The target was a LexA repressor DNA-binding domain-containing protein from Paenibacillaceae: MKQLTHKQAAALASIESFIQRNSYSPTIRELAKELRYKSSSTVHALLDKLEEKGYISREEAGPRTIRVLKGTQPSSDELATMNETLIQQMQVIADTSTEESIAGAARQTLRDLGVYMESK

The starting binder was a nanobody, numbered here sequentially rather than by an antibody scheme: QVQLAESGGGLVQAGGSLRLSCAASGRLDEFAILGWFRQAPGKERDFVAGITTVDGTTYYADSVKGRFTITRDNYKNTLYLQMDSLKPEDTAVYYCKGDYPSDSTDDADVVWGQGTLVTVSS

Folding the sequences together gives this model.
């Protein structure tokens, strides 16, 4: 991935934050307001660079078509995968640690989260 | 025009923490974007962390995510960089930067501080 300039990174972060807060992508004018650009042409140039560098995609027609392809935050799918991995490792600790204080803490954490699985 | 002055640098052991401050001579909200950069000896100045002033969106270089936190206090007109879990490779002169609102994608209309040295010993 090509490195972003400071203004390009700020634009990408603003897009991500907007989508996270609103569950839809920002318009050009909304981004200009958040980044305090006076002209939408400056935002278009930033988006062209982000698209060229592979960080976003856009549809040519319609509003709110920006999608983040490579962001600064894990996606919700990536977060779910990370959670599954962490739960699995905590379960292994609970099942296999020979120190009861450690195994017991792992079991209690899993129970508090509602994901504990009894071993055989 | 707003001037920026960094402080809080010093010598710290690896694994330690340090908080940098960047005091502004005027309001931080005059800038559209605020940030921290660093320059290690013989290297170019690299981005560390940034914050937008309208909604306070923060963003970080990959090398510092989860260890560094940028914050601001608009009441004191001061930008902060909390640096935790410091490593020897974090050794650099740290600069704060303010970007005024601009219709340019270049680094026009910017203010830099003078820099503060952070040394992380192993």
């Amino acid at each position: 991935m090509k490195q972003l300039t400071h203004k390009q990174a700020a634009a990408l972060a603003s897009i991500e934050s907007f989508i996270q807060r609103n569950s839809y992508s920002p318009t050009i004018r909304e981004l200009a307001k958040e980044l305090r650009y006076k002209s939408s042409s400056t935002v278009h140039a930033l988006l062209d660079k982000l698209e060229e560098k592979g960080y976003i995609s856009r549809e040519e027609a319609g509003p709110r078509t920006i999608r983040v392809l490579k962001g600064t935050q894990p996606s919700s799918d990536e977060l779910a995968t990370m959670n599954e991995t962490l739960i699995q490792q905590m379960q292994v600790i609970a099942d296999t640690s020979t120190e009861e204080s450690i195994a017991g803490a792992a079991r209690q954490t899993l129970r508090d989260l509602g994901v504990y699985m009894e071993s055989k | 025009q707003v001037q920026l002055a960094e402080s809080g640098g010093g010598l710290v052991q690896a694994g330690g923490s340090l908080r940098l401050s960047c005091a502004a001579s005027g309001r931080l909200d005059e800038f559209a974007i605020l940030g921290w950069f660093r320059q290690a000896p013989g290297k170019e100045r690299d981005f560390v962390a940034g914050i937008t002033t309208v909604d306070g969106t923060t963003y970080y270089a990959d090398s510092v995510k989860g260890r560094f936190t940028i914050t601001r206090d608009n009441y004191k007109n001061t930008l902060y960089l909390q640096m935790d879990s410091l490593k020897p490779e974090d050794t650099a002169v740290y600069y704060c930067k303010g970007d005024y609102p601009s219709d340019s994608t270049d680094d026009a209309d910017v203010v830099w501080g003078q820099g503060t040295l952070v040394t992380v010993s192993s």

The site combined helical and loop surfaces. On the target, H6 met the binder's framework and CDR loops, while A9, A10, A13 and S17 formed a mostly nonpolar strip under CDR2, with R21 and E34 nearby. Target R36 lay against CDR1, and K7, K38, S39, T42 and L46 received CDR3.

None of these binders was made or assayed, and all structures and binding effects were computed. Each candidate carried substitutions in the parent sequence, the best binder up to that point, and was compared with it.

## Candidate 1: position 103

The substitution was D to L at position 103 in CDR3, where aspartate hydrogen-bonded to the backbone of target K38 and S39. Predicted affinity fell, and no reliable pose emerged. Leucine's bulky hydrocarbon side chain probably suited this polar loop poorly.

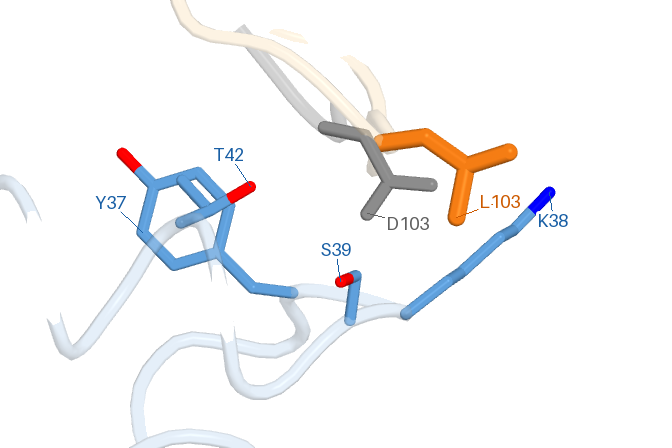
D to L at position 103 near target K38, S39 and T42, with the old side chain gray, the new one orange and target residues blue. Here and below, any dashes link polar atoms that lie close in one sampled model; the description keeps to bonds found in a majority of the models.

## Candidate 2: position 35

G to L at position 35 added a side chain to a CDR1 residue that grazed target H6. The candidate was inferior by the score and could not be placed with confidence. There may have been too little room beside the histidine.

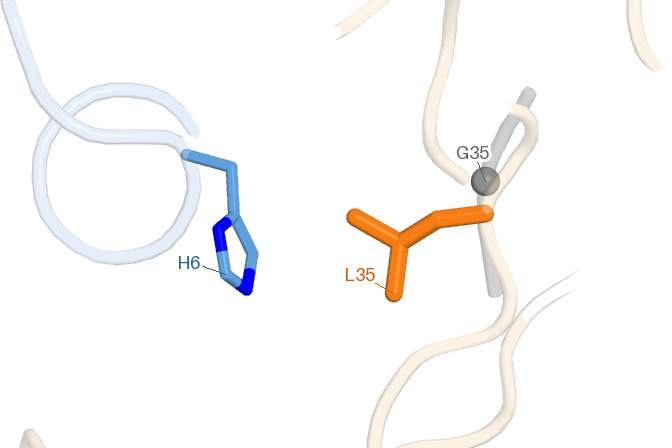
G to L at position 35, with target H6.

## Candidate 3: positions 32, 55, 59 and 99

This candidate combined A to E at position 32, D to L at 55, Y to F at 59 and D to E at 99. On the target, the alanine touched R36, the first aspartate formed a salt bridge with R21, and the tyrosine and second aspartate hydrogen-bonded to H6. Predicted affinity fell. With four changes and an uncertain pose, no single cause could be identified.

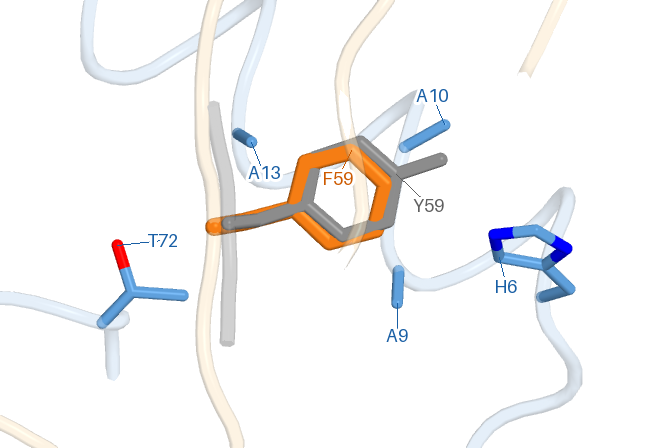
Y to F at position 59, with target H6, A9, A10 and A13.

## Candidate 4: positions 104 and 108

CDR3 received S to D at position 104 and A to G at 108. The serine's backbone hydrogen-bonded to target K7, which the alanine only brushed. Predicted affinity was essentially unchanged, and the parent sequence stayed. Both contacts persisted, consistent with a backbone bond depending little on its side chain.

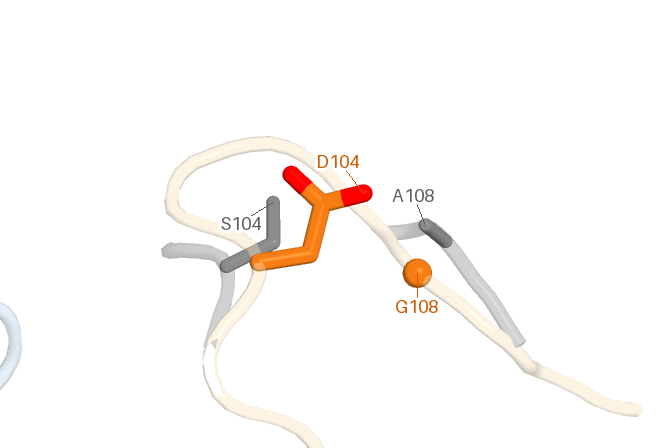
S to D at position 104 and A to G at 108, with no target residue close enough to draw.

## Candidate 5: position 57

T to V at position 57 altered a CDR2 residue that rested on target A13 and S17 and hydrogen-bonded to the latter. Predicted affinity rose, making this the parent sequence. Valine kept the packing without the hydrogen bond, although binder I33 eased away from target H6. Exchanging a hydroxyl for a methyl preserves shape and makes a side chain easier to strip of water, which probably suited the alanine-rich strip.

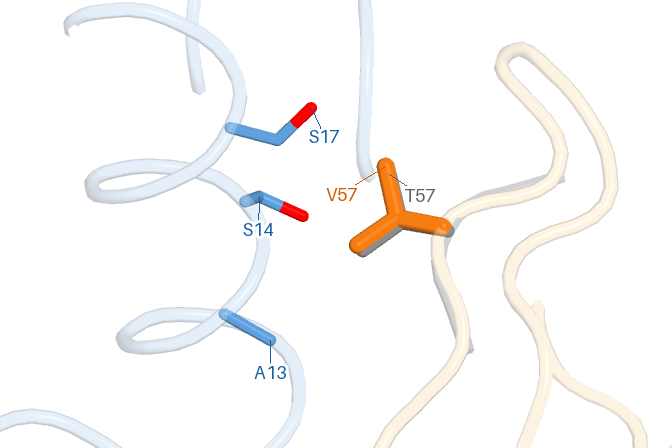
T to V at position 57, with target A13, S14 and S17.

## Candidate 6: positions 53, 59, 99 and 106

The substitutions were T to F at position 53, Y to R at 59, D to Q at 99 and D to E at 106. The threonine skimmed target R36, the tyrosine covered the alanine strip, and the aspartates bonded to target H6 and K7, respectively. By the score this candidate was far inferior, and its pose was unresolved. Placing a charge over the alanines was one plausible cost among several.

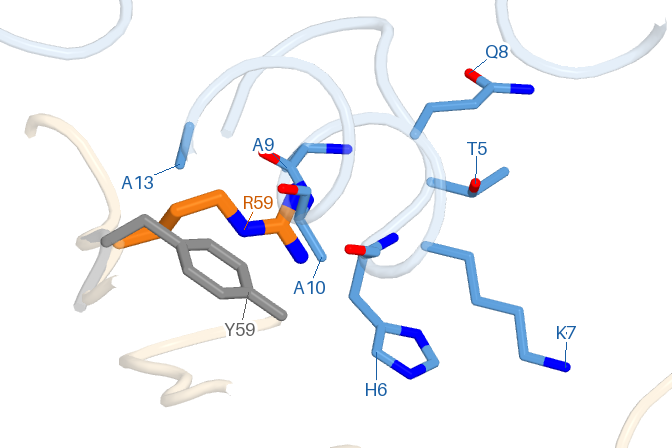
Y to R at position 59, laid onto the parent sequence's pose, with target H6, A9, A10 and A13.

## Candidate 7: position 54

V to T at position 54 introduced a hydroxyl where CDR2 leaned on target E34 and R36. Predicted affinity held about level, and the substitution was not kept. Threonine hydrogen-bonded to the E34 backbone but no longer packed against R36; binder T53 gained a bond to R36, and binder I33 returned to target H6. The gains and losses may have cancelled.

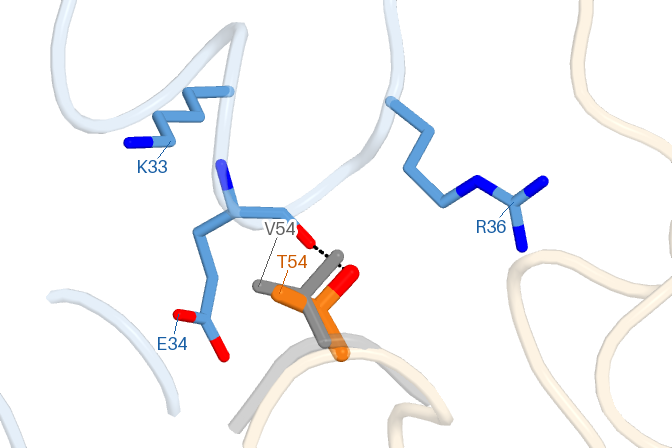
V to T at position 54, with target K33, E34 and R36.

## Candidate 8: positions 103 and 105

D to S at position 103 accompanied T to W at 105. The aspartate bonded to the target's K38–S39 backbone, and the threonine sat against target L46. Predicted affinity fell sharply. Serine lost the K38 and S39 bonds, tryptophan lay on target A45 instead of L46, and binder S104 lost its backbone bond to target K7. The large ring may have displaced CDR3, though the two effects were not separated.

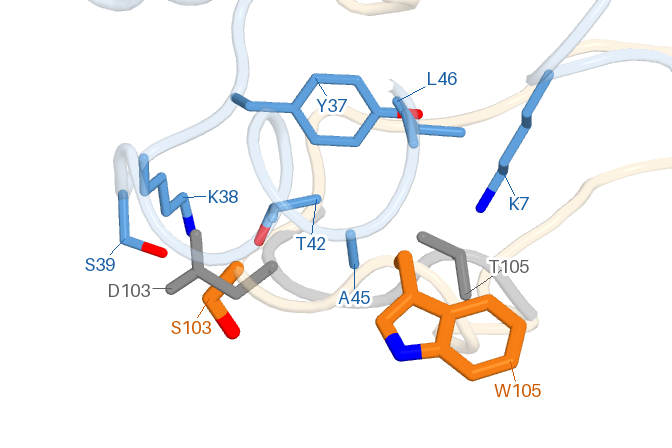
D to S at position 103 and T to W at 105, with target K7, K38, S39, A45 and L46.

## Candidate 9: positions 33, 54, 59 and 105

Here the substitutions were I to F at position 33, V to D at 54, Y to L at 59 and T to S at 105. The isoleucine lightly touched target H6, K7 and A10; the others packed against target E34 and R36, the alanine strip, and L46, respectively. The result was far inferior by the score, with no dependable pose. Repulsion between the new aspartate and E34 was one possible contributor.

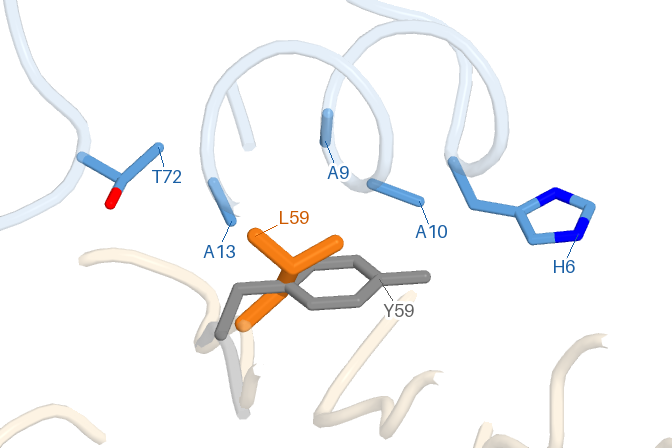
Y to L at position 59, laid onto the parent sequence's pose, with target H6, A9, A10 and A13.

## Candidate 10: positions 54 and 55

V to T at position 54 was paired with D to R at 55. The valine touched target E34 and R36, while the aspartate formed a salt bridge with target R21 but also lay against the negative E34. Predicted affinity rose, and both substitutions were carried forward.

Threonine again bonded to the E34 backbone, and binder T53 to target R36. Arginine packed against R21 and E34, despite sharing R21's charge. Since threonine alone had been neutral, the gain pointed to arginine, at least in this pairing. Its longer reach and relief of the repulsion with E34 may have outweighed the lost salt bridge.

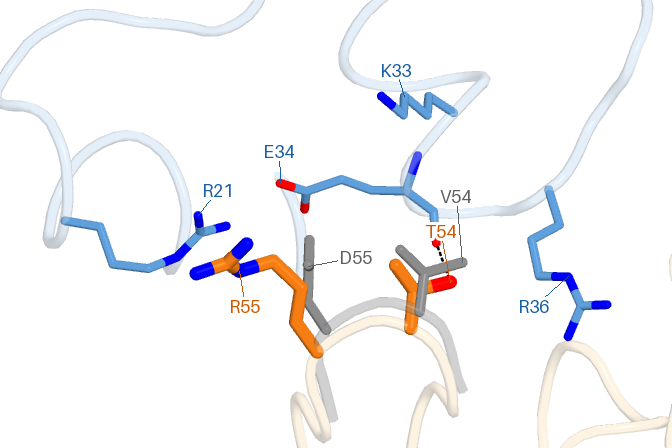
V to T at position 54 and D to R at 55, with target R21, E34 and R36.

## Candidate 11: positions 34, 55, 108 and 110

The candidate carried L to V at position 34, R to K at 55, A to D at 108 and V to A at 110. Only the arginine made steady contact, with target R21 and E34. This combination was superior by the score and became the parent sequence. Lysine kept the same partners, and the other three still made no steady contact, so the interface did not explain the gain.

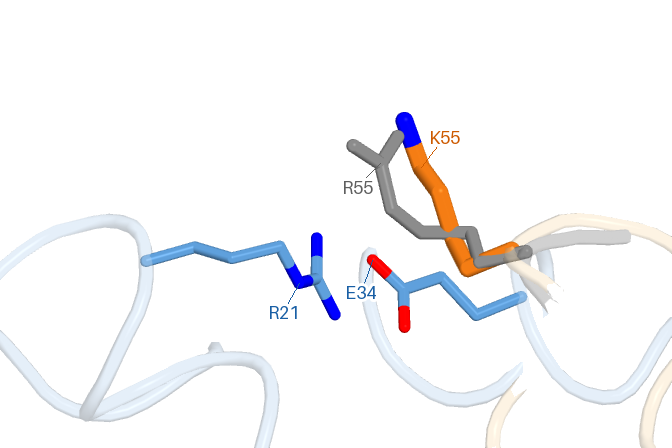
R to K at position 55, with target R21 and E34.

## Candidate 12: positions 32, 53, 59 and 104

A to L at position 32 came with T to A at 53, Y to G at 59 and S to G at 104. The first two residues bordered target R36, the tyrosine spanned target H6 and the alanines, and the serine's backbone bonded to target K7. Predicted affinity fell steeply, and no trustworthy pose was found. Removing the aromatic ring may have left a large gap, but any of the four could have contributed.

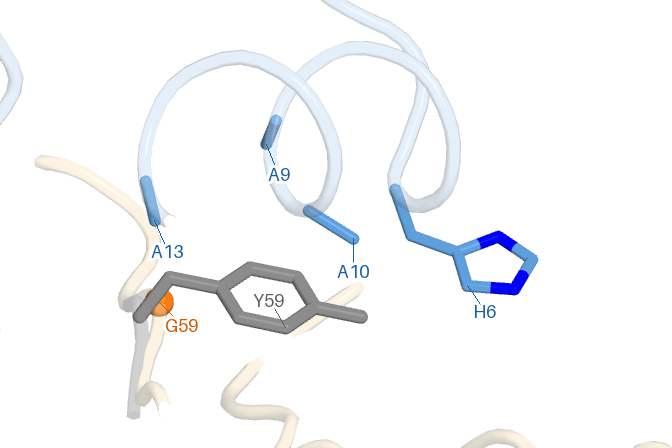
Y to G at position 59, laid onto the parent sequence's pose, with target H6, A9, A10 and A13.

## Candidate 13: positions 57 and 103

V to P at position 57 and D to Y at 103 replaced the valine on target A13 and S17 and the aspartate at the target's K38–S39 loop. The pair proved inferior by the score. Proline kept the packing, whereas tyrosine lost the bonds to that loop. Binder Y59 lost its bond to target H6, and new contacts, including a salt bridge from binder D99 to target K7, apparently failed to compensate.

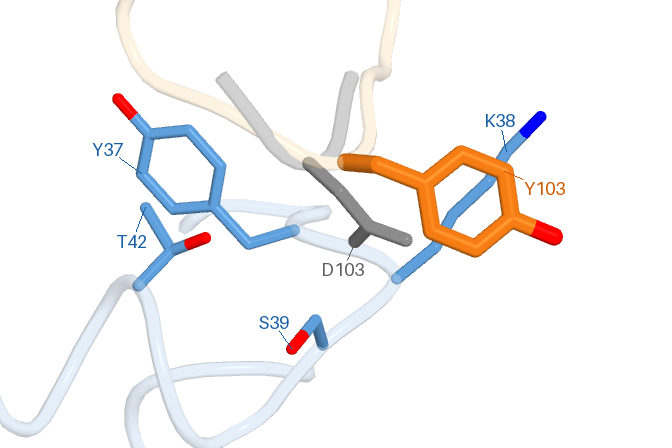
D to Y at position 103, with target Y37, K38, S39 and T42.

## Candidate 14: positions 59 and 97

Y to N at position 59 was combined with K to R at 97. The tyrosine bonded to the backbone of target H6 and covered H6, A9, A10 and A13; the lysine only grazed H6. A large fall in predicted affinity followed. Asparagine reached just A9 and A13, and binder K55 left target R21. Arginine bonded to H6 and binder I33 packed more closely, but these contacts seemed a poor replacement for the ring.

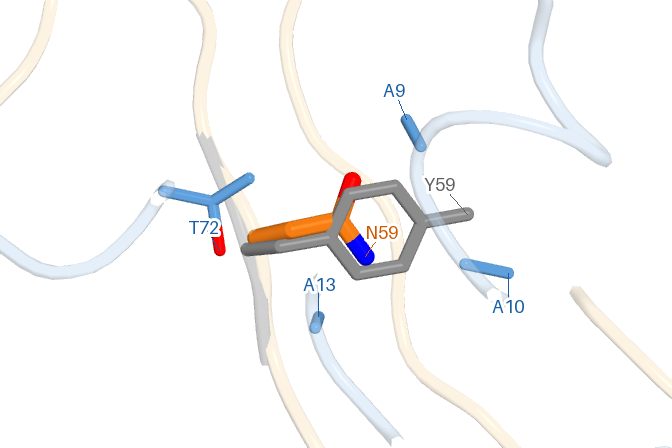
Y to N at position 59, with the old binder laid onto the new pose beside target A9, A10 and A13.

## Candidate 15: positions 32, 102, 105 and 107

The substitutions were A to G at position 32, S to F at 102, T to R at 105 and D to S at 107. The alanine rested on target R36, and the threonine touched target L46 and bonded through its backbone to target K7. The other two made glancing contacts. The candidate was markedly inferior by the score. Glycine scarcely reached R36, arginine held no steady contact, and binder Y59, D103 and D106 each lost a hydrogen bond, suggesting that the whole interface had loosened.

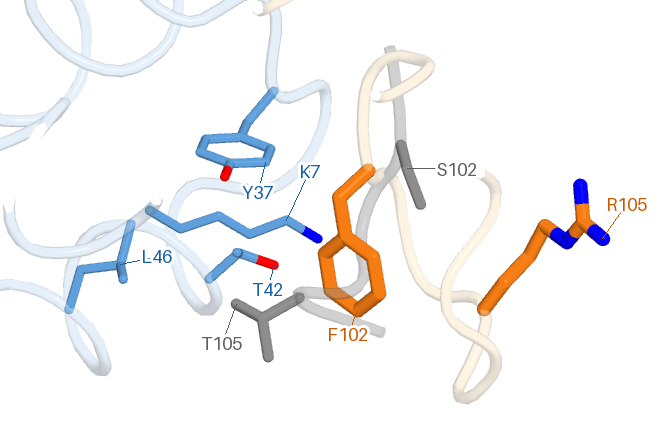
S to F at position 102 and T to R at 105, with target K7, Y37, T42 and L46.

## Candidate 16: position 53

T to G at position 53 removed a CDR2 side chain that now made only slight contact with target R36. Predicted affinity fell heavily. Glycine still brushed R36, but neighboring binder T54 lost its packing there, while binder I33 gained contact with target H6. These small shifts hardly explained the loss; threonine may have supported the shape of CDR2, which glycine would make more flexible.

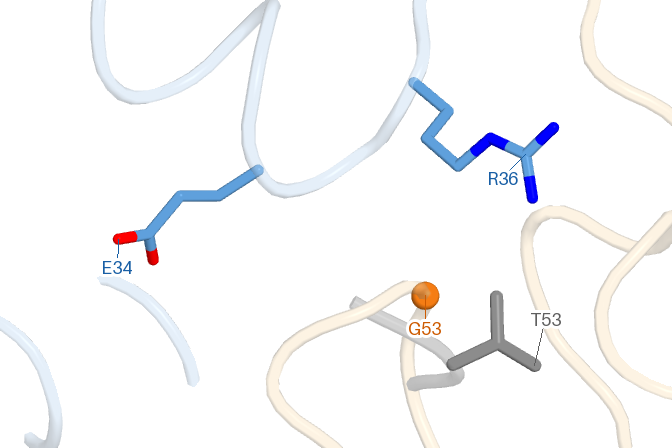
T to G at position 53, with target E34 and R36.

## Candidate 17: positions 103 and 106

D to S at position 103 and D to N at 106 removed two CDR3 charges. The first aspartate bonded to target K38, S39 and T42, the second to target K7. By the score the candidate was comparable to the parent sequence, which was retained. Backbone bonds to T42 and K7 survived, while those to K38 and S39, and binder Y59's bond to target H6, disappeared. Aspartate thus seemed dispensable at 103, making tryptophan the likelier liability in candidate 8.

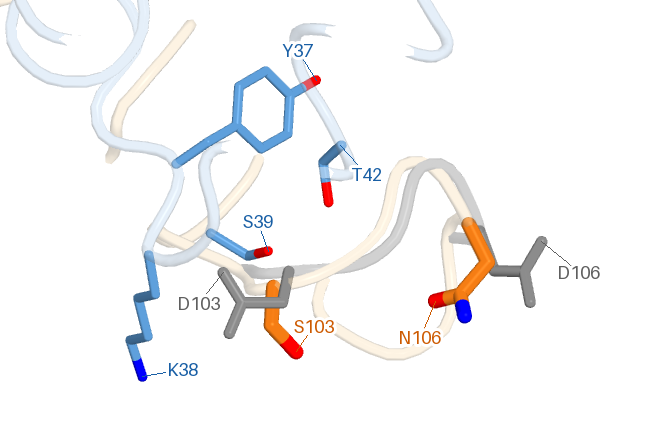
D to S at position 103 and D to N at 106, with target K38, S39 and T42.

## Candidate 18: positions 59 and 97

Y to G at position 59 joined K to R at 97, replacing the ring over target H6 and the alanines and the lysine near H6. Predicted affinity fell greatly, with no convincing pose. Lost packing was a likely cause, although the arginine, shared with candidate 14, could not be excluded.

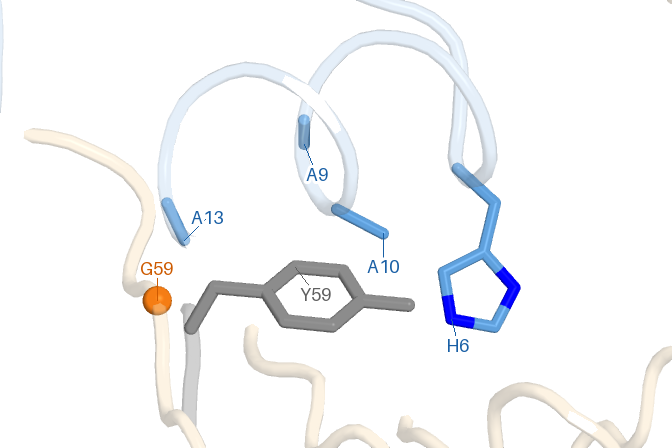
Y to G at position 59, with target H6, A9, A10 and A13.

## The resulting binder

The best design overall was candidate 11: QVQLAESGGGLVQAGGSLRLSCAASGRLDEFAIVGWFRQAPGKERDFVAGITTTKGVTYYADSVKGRFTITRDNYKNTLYLQMDSLKPEDTAVYYCKGDYPSDSTDDDDAVWGQGTLVTVSS

It differed from the start by V34, T54, K55, V57, D108 and A110. It was far superior by the score, though its modelled interface was only moderately confident.

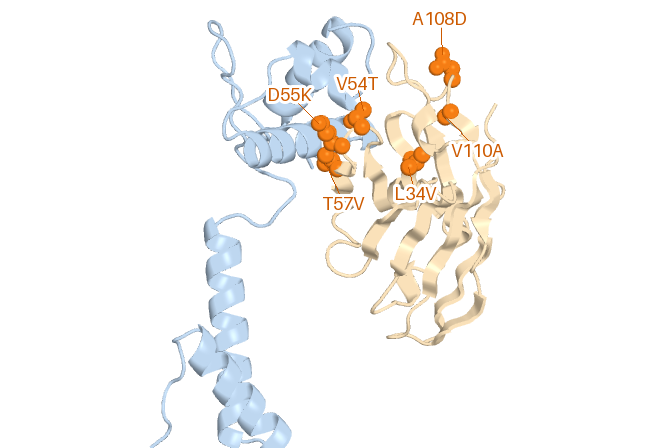
The final complex, with the target pale blue, the binder pale orange and side chains differing from the start as orange spheres.

## What the target favored

The predictions favored nonpolar cover for the target's alanine strip, from valine at binder position 57 and tyrosine at 59. Every candidate lacking that tyrosine was inferior, although it was never changed alone. Beside target R21 and E34, they favored a long, positive side chain at 55, accompanied by threonine at 54.

Binder F37, F47 and D99 remained around target H6, and the CDR1 backbone and A32 held target R36. CDR3 bound target K7 and T42 through its backbone, and the predictions favored compact polar side chains there: aspartate or serine at 103, and threonine at 105 against target L46. They argued against bulky residues at 35 and 103, probably also at 105, and against glycine at 53, despite how little that position touched the target.